Side-chain changes in a minibinder against Photobacterium UspA

A phenylalanine on a β-strand lay at the heart of the modelled binding site on the universal stress protein UspA from Photobacterium, beside a helix bearing both aliphatic side chains and lysines. All structures and binding outcomes described here were computed, and none was measured.

Target sequence: MFSKIMVPVDLRHEEQLTKSLDVVAKLAKVYGSKVVFVGVSLAAPTEISRNPEEYKAKLALFTQEQSDLHNIDAESHPIFSVDPTADLNKKLLDAIDEIGADLILMATHIPNVSDYIFANHGNYISDHADISVFLVRG

Starting minibinder, 69 residues: GLEELKEKLKALVEKYSKFFSPKNKEILYNLADIYAEIGEEEGESEEETIEEFEEVAIDNAELREKNNQ

Co-folded model of the target and the binder:
């Protein structure tokens, strides 16, 4: 039984995550799970947010929208990275433990999006996570 | 009907089962029921529902084999 599903999200490309969000909504209904959307922001200002508090608010708004749309119990978990190329895998693995997740669902590829932050991380997470990993393409 | 569609989706899980961890096989088996139910509720053709579900199964099988796209 999966009580908490961790779902990494890239807010820069949320409109391209429809497939993975639909899958996680179905999973949450099957198992009665809580969904935790993990958002990764750069420490420096970005087009999504200029500071950590703005990012947290946008991730929380996204989370509420998904909760309403899919009728699921969802919460947000922001993390901040100085250099995602170097530290993203570790931060994702650490977040699993911090959240107490027992399943992670990752969208590992989004067609026609070259800067998707979680691209090509699915195999590493699958090999190193202590919990179940479910992968979705796009 | 609905029961026949559920069995078709579960057959797809078995088709790719050698590529799944035991837990991911269980997840896909349970998803088959909900995909069939929601697909029927939303008026999707059986072909659309089968295609959508098989894509999820293949995603998990191919990524674990590190197949190129």
């Amino acid at each position: 039984m999966f009580s908490k599903i961790m779902v990494p999200v890239d807010l820069r490309h949320e409109e391209q995550l429809t497939k993975s969000l639909d899958v996680v909504a179905k999973l949450a209904k099957v198992y009665g799970s809580k969904v935790v959307f993990v958002g990764v922001s750069l420490a420096a200002p970005t087009e999504i947010s200029r500071n950590p508090e703005e990012y947290k608010a946008k991730l929380a708004l996204f989370t509420q929208e998904q909760s309403d749309l899919h009728n699921i119990d969802a919460e947000s978990h922001p993390i901040f990275s100085v250099d995602p190329t170097a530290d993203l895998n570790k931060k994702l693995l650490d977040a699993i433990d911090e959240i107490g997740a027992d399943l992670i669902l990752m969208a590992t590829h989004i067609p026609n999006v070259s800067d998707y932050i979680f691209a090509n991380h699915g195999n590493y997470i699958s090999d190193h996570a202590d919990i179940s990993v479910f992968l979705v393409r796009g | 009907g609905l029961e026949e569609l559920k069995e078709k989706l579960k057959a797809l899980v078995e088709k790719y089962s050698k590529f799944f961890s035991p837990k991911n096989k269980e997840i896909l088996y349970n998803l088959a029921d909900i995909y069939a139910e929601i697909g029927e509720e939303e008026g999707e053709s059986e072909e659309e529902t089968i295609e959508e579900f098989e894509e999820v199964a293949i995603d998990n099988a191919e990524l674990r084999e590190k197949n190129n796209q």

In the starting model, binder helix 2 lay against target Phe2, Phe134 and the helical stretch from Lys26 to Tyr31. Binder helix 3 followed the target strand from Val133 to Val136 and formed salt bridges with target Lys19 and Arg137. Each design carried a single binder mutation and was compared with the working design, meaning the best sequence up to that point.

The first design, Ile38→Gly, removed a helix 2 side chain that rested on target Lys26. Predicted affinity decreased sharply, and the starting sequence was retained. The variant could not be placed reliably on the target. Glycine offers no side chain for packing and favors helices poorly, and either property may have contributed.

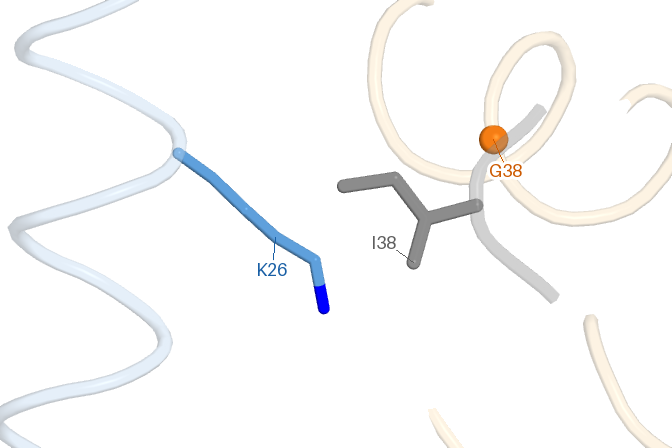
Ile38→Gly beside target Lys26, with the old side chain in gray, the new residue in orange and the target in blue. Each close-up shows one of several predicted models, with close polar atoms joined by dashes; the text counts only contacts that most of the models share.

Asn24→Leu replaced a helix 2 amide that was hydrogen-bonded to the backbone of target Val133. The mutation was predicted to impair binding severely and was dropped. No dependable model of the complex emerged, so the cause remained uncertain, although a leucine side chain cannot form that hydrogen bond and needs more room.

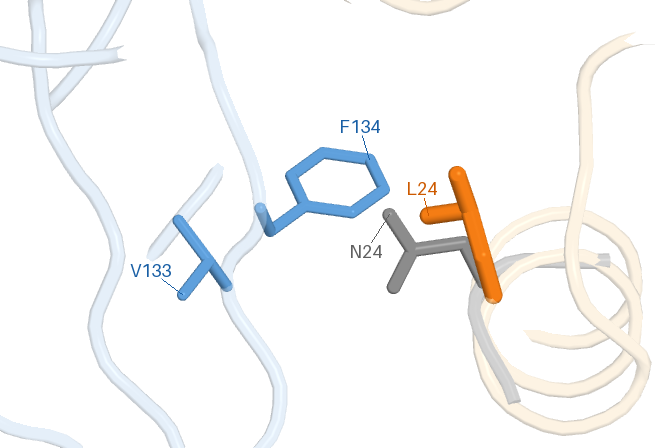
Asn24→Leu near target Val133 and Phe134, with the variant superimposed on the earlier pose.

Near the end of helix 3, Asn67→Gln lengthened a residue that had no stable contact with the target. This was predicted to improve binding, and the variant became the working design. Gln67 reached target Asn123, while binder Leu63 gained contact with target Arg137. The extra methylene probably brought the amide within reach of the surface.

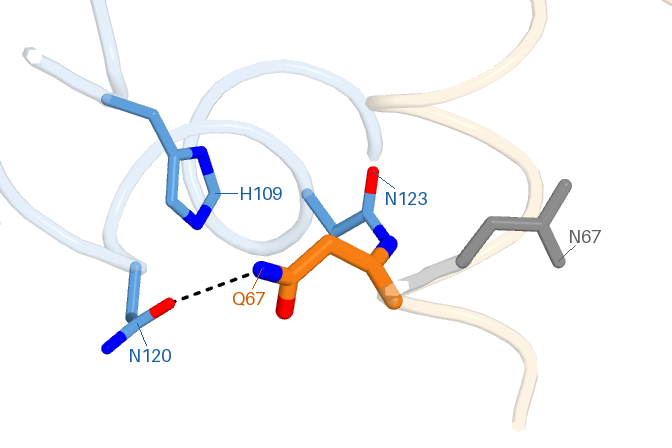
Asn67→Gln with target His109, Asn120 and Asn123, the old binder overlaid on the new pose.

Asp59→Ser removed a helix 3 carboxylate that formed salt bridges with target Lys19 and Arg137. Predicted affinity decreased, so aspartate was kept. Ser59 only grazed target Leu135, and the binder shifted, moving its Ile34 from target Val30 toward Val23 and Leu27. Loss of the charge pairing was the likeliest cause.

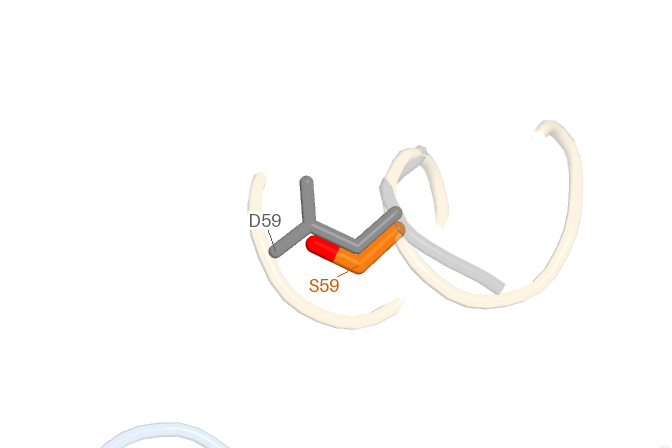
Asp59→Ser, with the old binder overlaid on the new pose and no target residue near enough to draw.

Asn24→Ile introduced a branched hydrocarbon where asparagine bonded to the target Val133 backbone and touched Phe134. It was predicted to be highly damaging and was discarded. The binder adopted a different pose, with Ile24 against target Leu61, Gln64 and Glu65, away from the original site. Like leucine, isoleucine may have been too large to fit beside the strand.

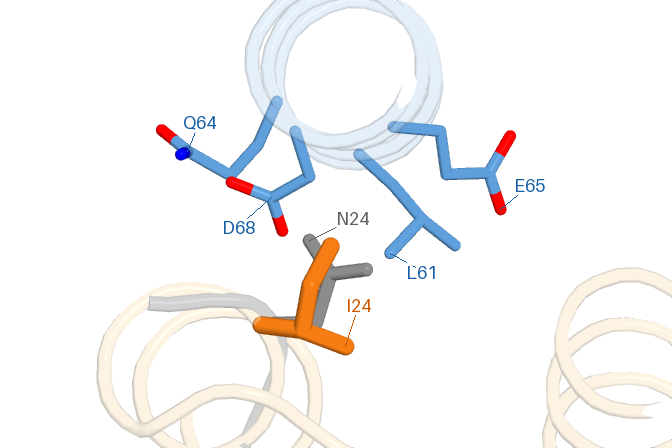
Asn24→Ile with target Leu61, Gln64, Glu65 and Asp68, the old binder overlaid on the new pose.

In helix 3, Glu55→Asp shortened a side chain that lay against target Lys19 and formed a salt bridge with it. The change was predicted to weaken binding greatly and was not kept. Asp55 preserved the salt bridge but lost the packing. Aspartate's low helix propensity may have mattered, but the contacts alone did not explain so large an effect.

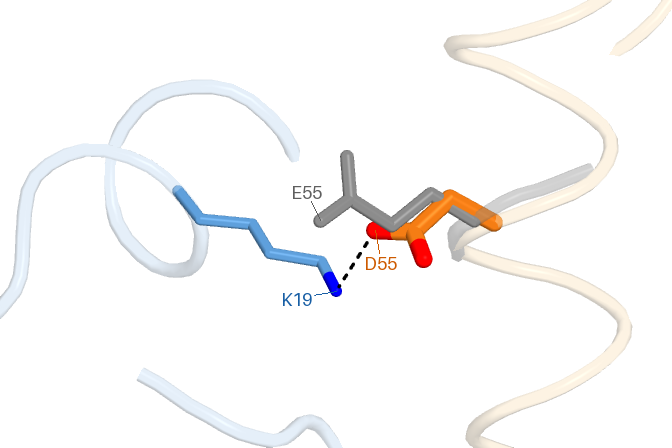
Glu55→Asp beside target Lys19.

Tyr35→Trp enlarged a helix 2 ring that touched target Lys26. Predicted affinity decreased, and tyrosine stayed. Trp35 met target Lys19 and Val23 in a shifted pose. Although new contacts formed elsewhere, binder Asn30 lost its packing against target Val30 and Tyr31. The indole may have fitted this helical face less well than the smaller ring.

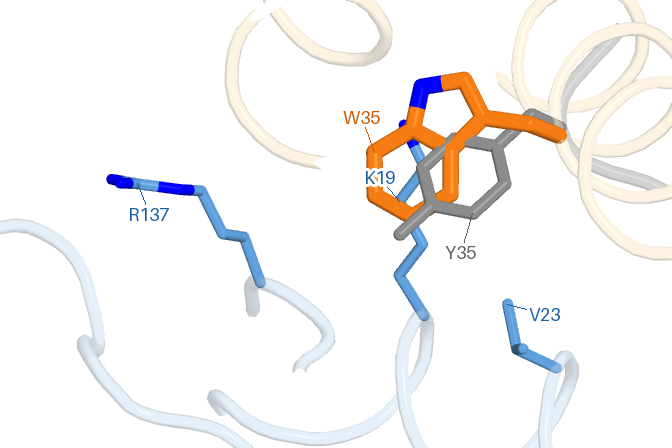
Tyr35→Trp with target Lys19, Val23 and Arg137, the old binder overlaid on the new pose.

Leu63→Asp placed a charge on helix 3 where leucine covered target Leu135, Val136 and Arg137. This design was predicted to impair binding severely and was set aside. Asp63 formed a salt bridge with target Arg137, but the strand contacts disappeared, as did the bridge from binder Glu62 to that arginine. Hydrophobic packing had apparently been lost in return for a mere exchange of charge partners.

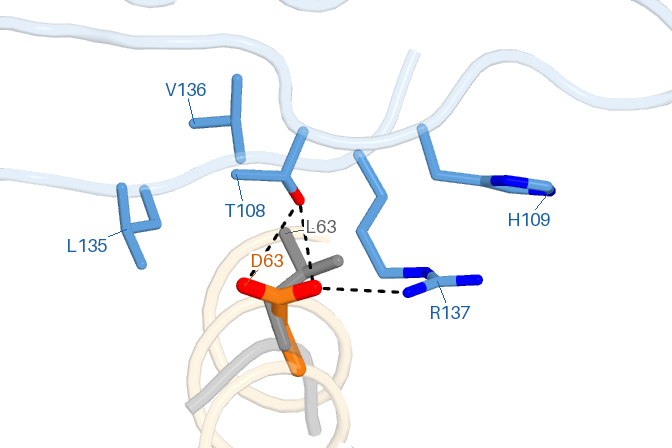
Leu63→Asp among target Thr108, His109, Leu135, Val136 and Arg137.

Lys66→Arg altered a helix 3 residue whose positive charge sat close to target Arg137. The mutation was predicted to weaken binding and was not adopted. Arg66 remained near the same arginine. Its bulkier charged group may have aggravated the repulsion, though the contacts showed no clear difference.

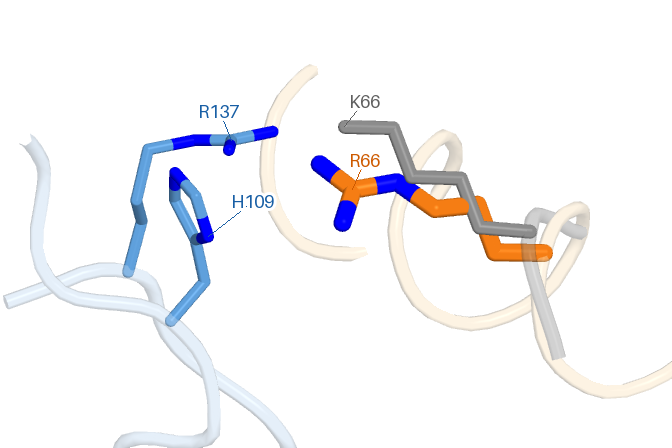
Lys66→Arg near target His109 and Arg137.

Glu55→Gln neutralized the glutamate paired with target Lys19 while preserving its length. Predicted affinity increased substantially, and the working design became Glu55→Gln/Asn67→Gln. Gln55 lay against target Arg137 in a shifted pose. Binder Ile34 gained target Val23 and Leu27, and binder Tyr35 also reached Val23, whereas binder Asn30 and Leu31 gave up some packing. Releasing the salt bridge may have let helix 2 settle onto the hydrophobic patch. Similar shifts had accompanied Asp59→Ser and Tyr35→Trp, however, so movement alone did not account for the gain.

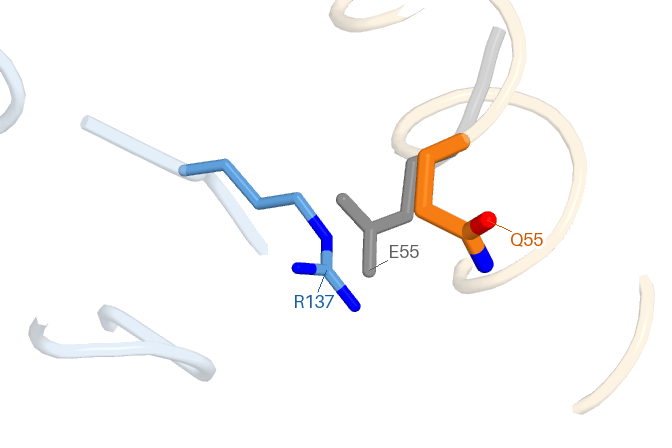
Glu55→Gln beside target Arg137, the old binder overlaid on the new pose.

Leu31→Val shortened a helix 2 residue that now rested on target Leu27. It was predicted to impair binding, and leucine was retained. Val31 touched both Leu27 and Phe134 of the target, so no lost partner explained the result. A β-branched side chain may have suited the helix less well or filled the space less completely.

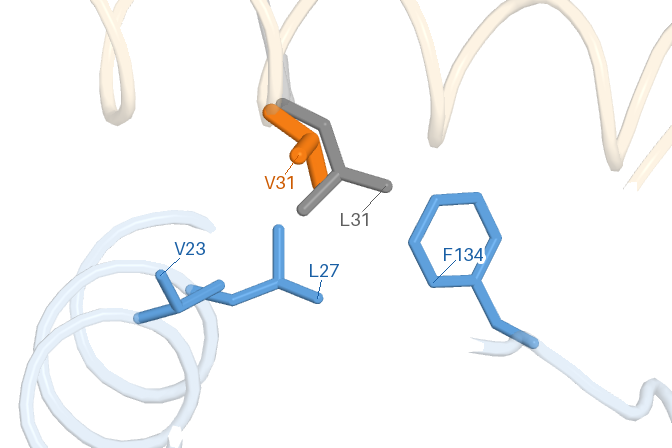
Leu31→Val with target Val23, Leu27 and Phe134.

Glu52→Tyr put an aromatic ring on helix 3 in place of a salt bridge to target Lys19. Predicted affinity was essentially unchanged, and the working design stood. Tyr52 lay against target Lys19 and Arg137 and hydrogen-bonded to the Gly138 backbone, which plausibly offset the lost ion pair.

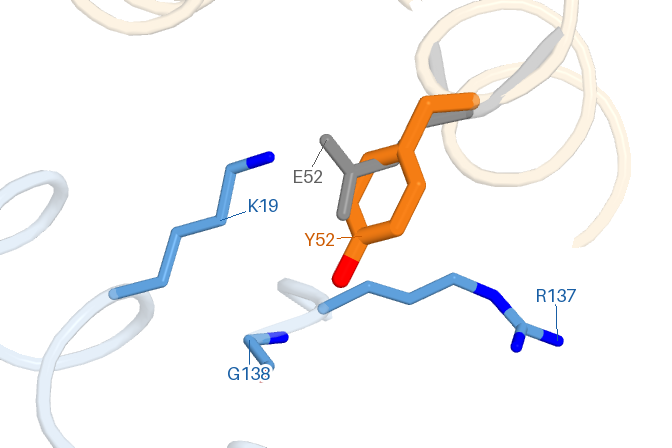
Glu52→Tyr with target Lys19, Arg137 and Gly138.

Asn24→Val replaced an asparagine that, in the current pose, hydrogen-bonded to target Ser132 and touched Phe134. The mutation was predicted to be tolerated, without gain, and was not carried forward. Val24 kept only the Phe134 contact, suggesting that the hydrogen bond was dispensable here. Valine is smaller than leucine and isoleucine, but those had been tried before Glu55→Gln, so either size or background could explain the contrast.

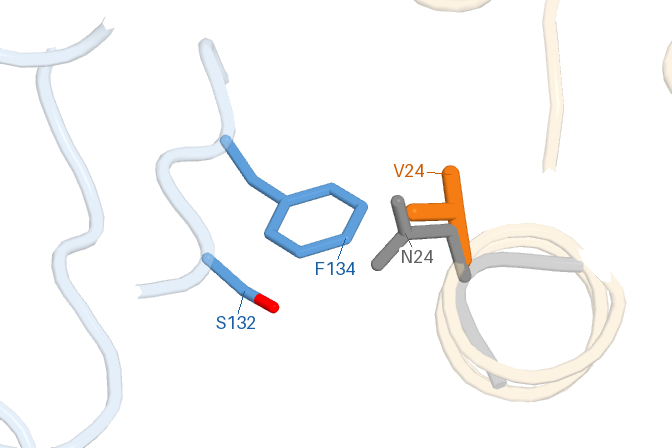
Asn24→Val beside target Ser132 and Phe134.

Asn60→Met changed a helix 3 residue that contacted target Phe134 and Leu135 and hydrogen-bonded to the latter's backbone. Predicted affinity decreased, and the design was dropped. Met60 retained only Phe134. Binder Leu31 gained that ring, but binder Leu63 lost target Val133, and binder Arg64 lost its hold on Val133 and Phe134. The short amide probably helped align helix 3 with the strand.

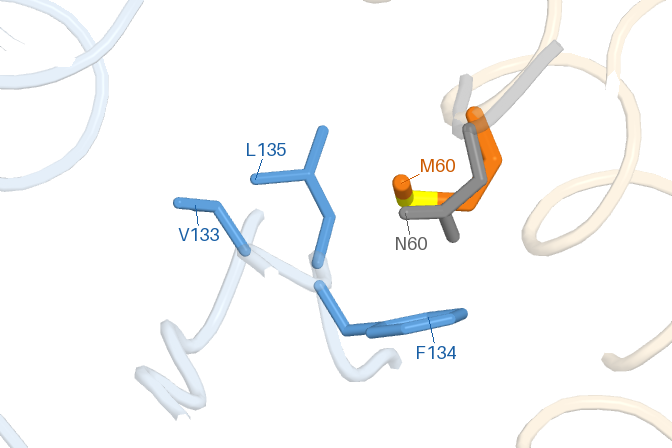
Asn60→Met against target Val133, Phe134 and Leu135.

One helical turn along, Arg64→Val removed a side chain that bonded to the target Val133 backbone and leaned on Phe134. This made little difference to predicted affinity, and arginine was kept. Val64 made no persistent target contact, which suggested that the arginine's interactions contributed little on balance.

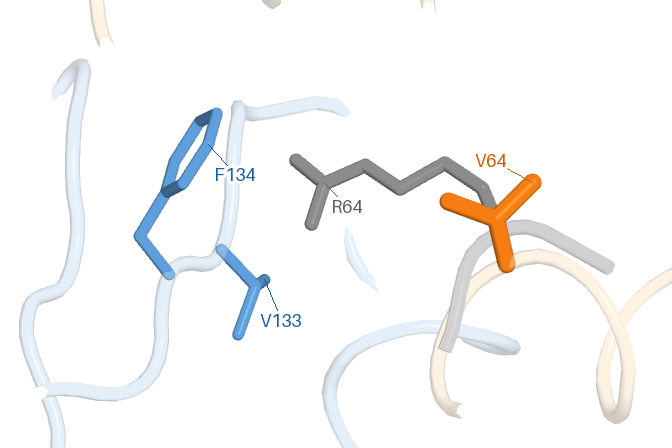
Arg64→Val near target Val133 and Phe134.

Asn60→Tyr substituted a ring for the amide bonded to the target Leu135 backbone. It was predicted to weaken binding and was not retained. Tyr60 touched target Phe134 without making that bond, and binder Arg64 again lost its strand contacts. Since Arg64 had been replaceable, the penalty for both methionine and tyrosine more likely arose from their bulk or from losing the interactions of Asn60 itself.

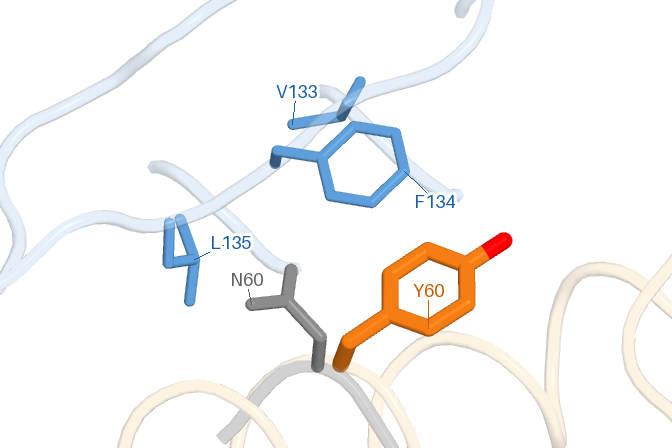
Asn60→Tyr against target Val133, Phe134 and Leu135.

Lys23→Glu reversed the charge of a helix 2 residue lying on target Phe2. The mutation was predicted to be advantageous and joined the working design. Glu23 merely brushed Phe2, so direct contacts did not explain the improvement. A better overall charge balance or a more stable helix was possible.

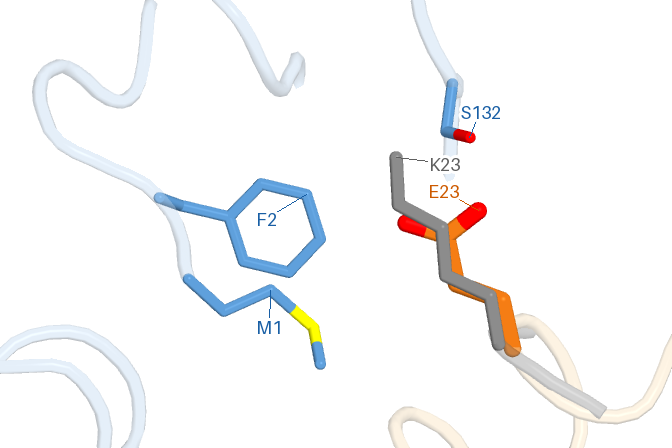
Lys23→Glu near target Met1, Phe2 and Ser132.

Ile38→Val trimmed a side chain that by now spanned target Lys19, Asp22, Val23 and Lys26. Predicted affinity stayed about level, and isoleucine remained. Val38 still reached both lysines. Taken with the glycine variant, made in an earlier background, this suggested that the position needed some aliphatic bulk but could spare a carbon.

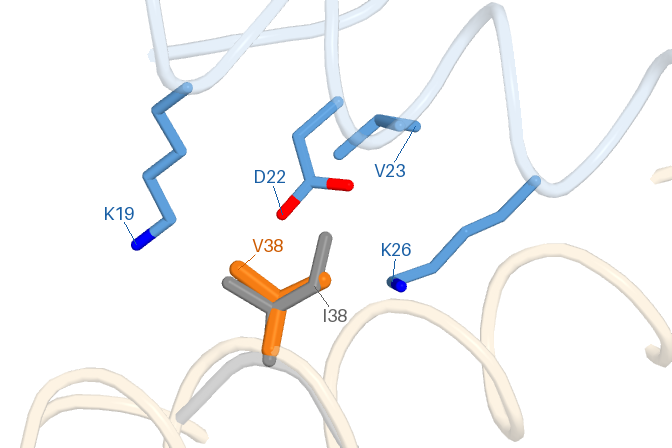
Ile38→Val with target Lys19, Asp22, Val23 and Lys26.

Leu31→Phe enlarged the residue in contact with target Leu27. It was predicted to be tolerated but brought no advantage, leaving the working design unchanged. Phe31 reached target Val23, Leu27, Phe134 and Val136. The cost of accommodating the ring may have cancelled the benefit of its broader contact.

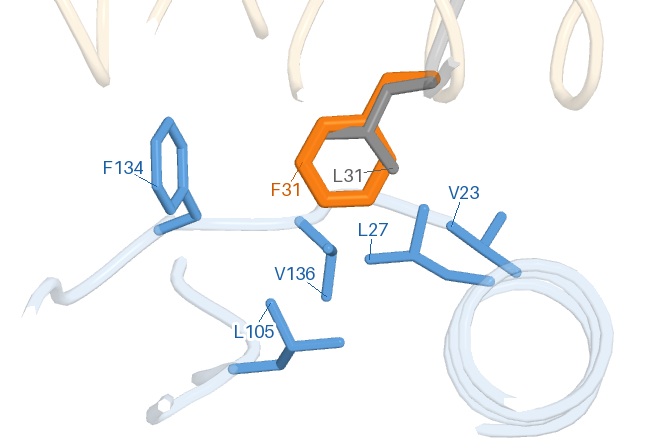
Leu31→Phe among target Val23, Leu27, Leu105, Phe134 and Val136.

The best design overall was Lys23→Glu/Glu55→Gln/Asn67→Gln, whose predicted affinity was far higher than that of the starting minibinder. Its interface was modelled with confidence.

Final sequence: GLEELKEKLKALVEKYSKFFSPENKEILYNLADIYAEIGEEEGESEEETIEEFEQVAIDNAELREKQNQ

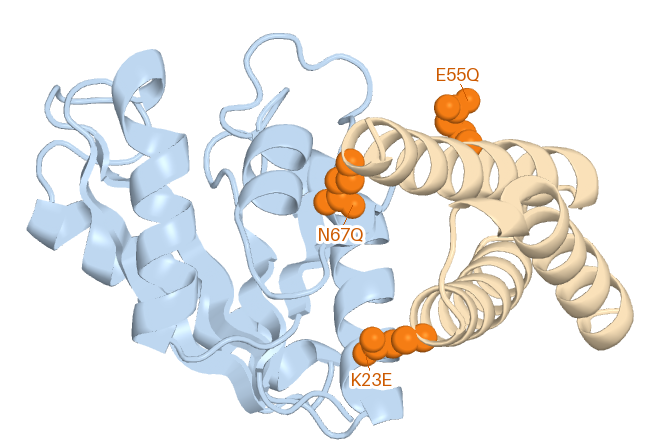
The final complex, with the target in pale blue, the binder in pale orange and the side chains of Lys23→Glu/Glu55→Gln/Asn67→Gln as orange spheres.

Overall, the predictions favored a hydrophobic face on binder helix 2, with Ile27 and Leu28 on target Phe134, and Leu31, Ile34, Tyr35 and Ile38 over the target helix around Val23 and Leu27. Binder positions 27, 28 and 34 were never varied. Position 31 accepted leucine or phenylalanine, position 35 preferred tyrosine to tryptophan, and position 38 accepted isoleucine or valine. Nearby, glutamate was favored over lysine at 23, and asparagine or valine served at 24.

On binder helix 3, the predictions favored Asn60 hydrogen-bonded to the target strand, hydrophobic Leu63 beside target Leu135, and acidic Asp59 paired with target Arg137. Neutral glutamine was preferred at binder positions 55 and 67, the latter hydrogen-bonding to target Ser126 in the final model, while positions 52 and 64 each tolerated a very different side chain. The binder changes to avoid, on these predictions, were leucine or isoleucine at 24, valine at 31, glycine at 38, aspartate at 55 or 63, serine at 59, bulky replacements at 60, and arginine at 66 next to target Arg137.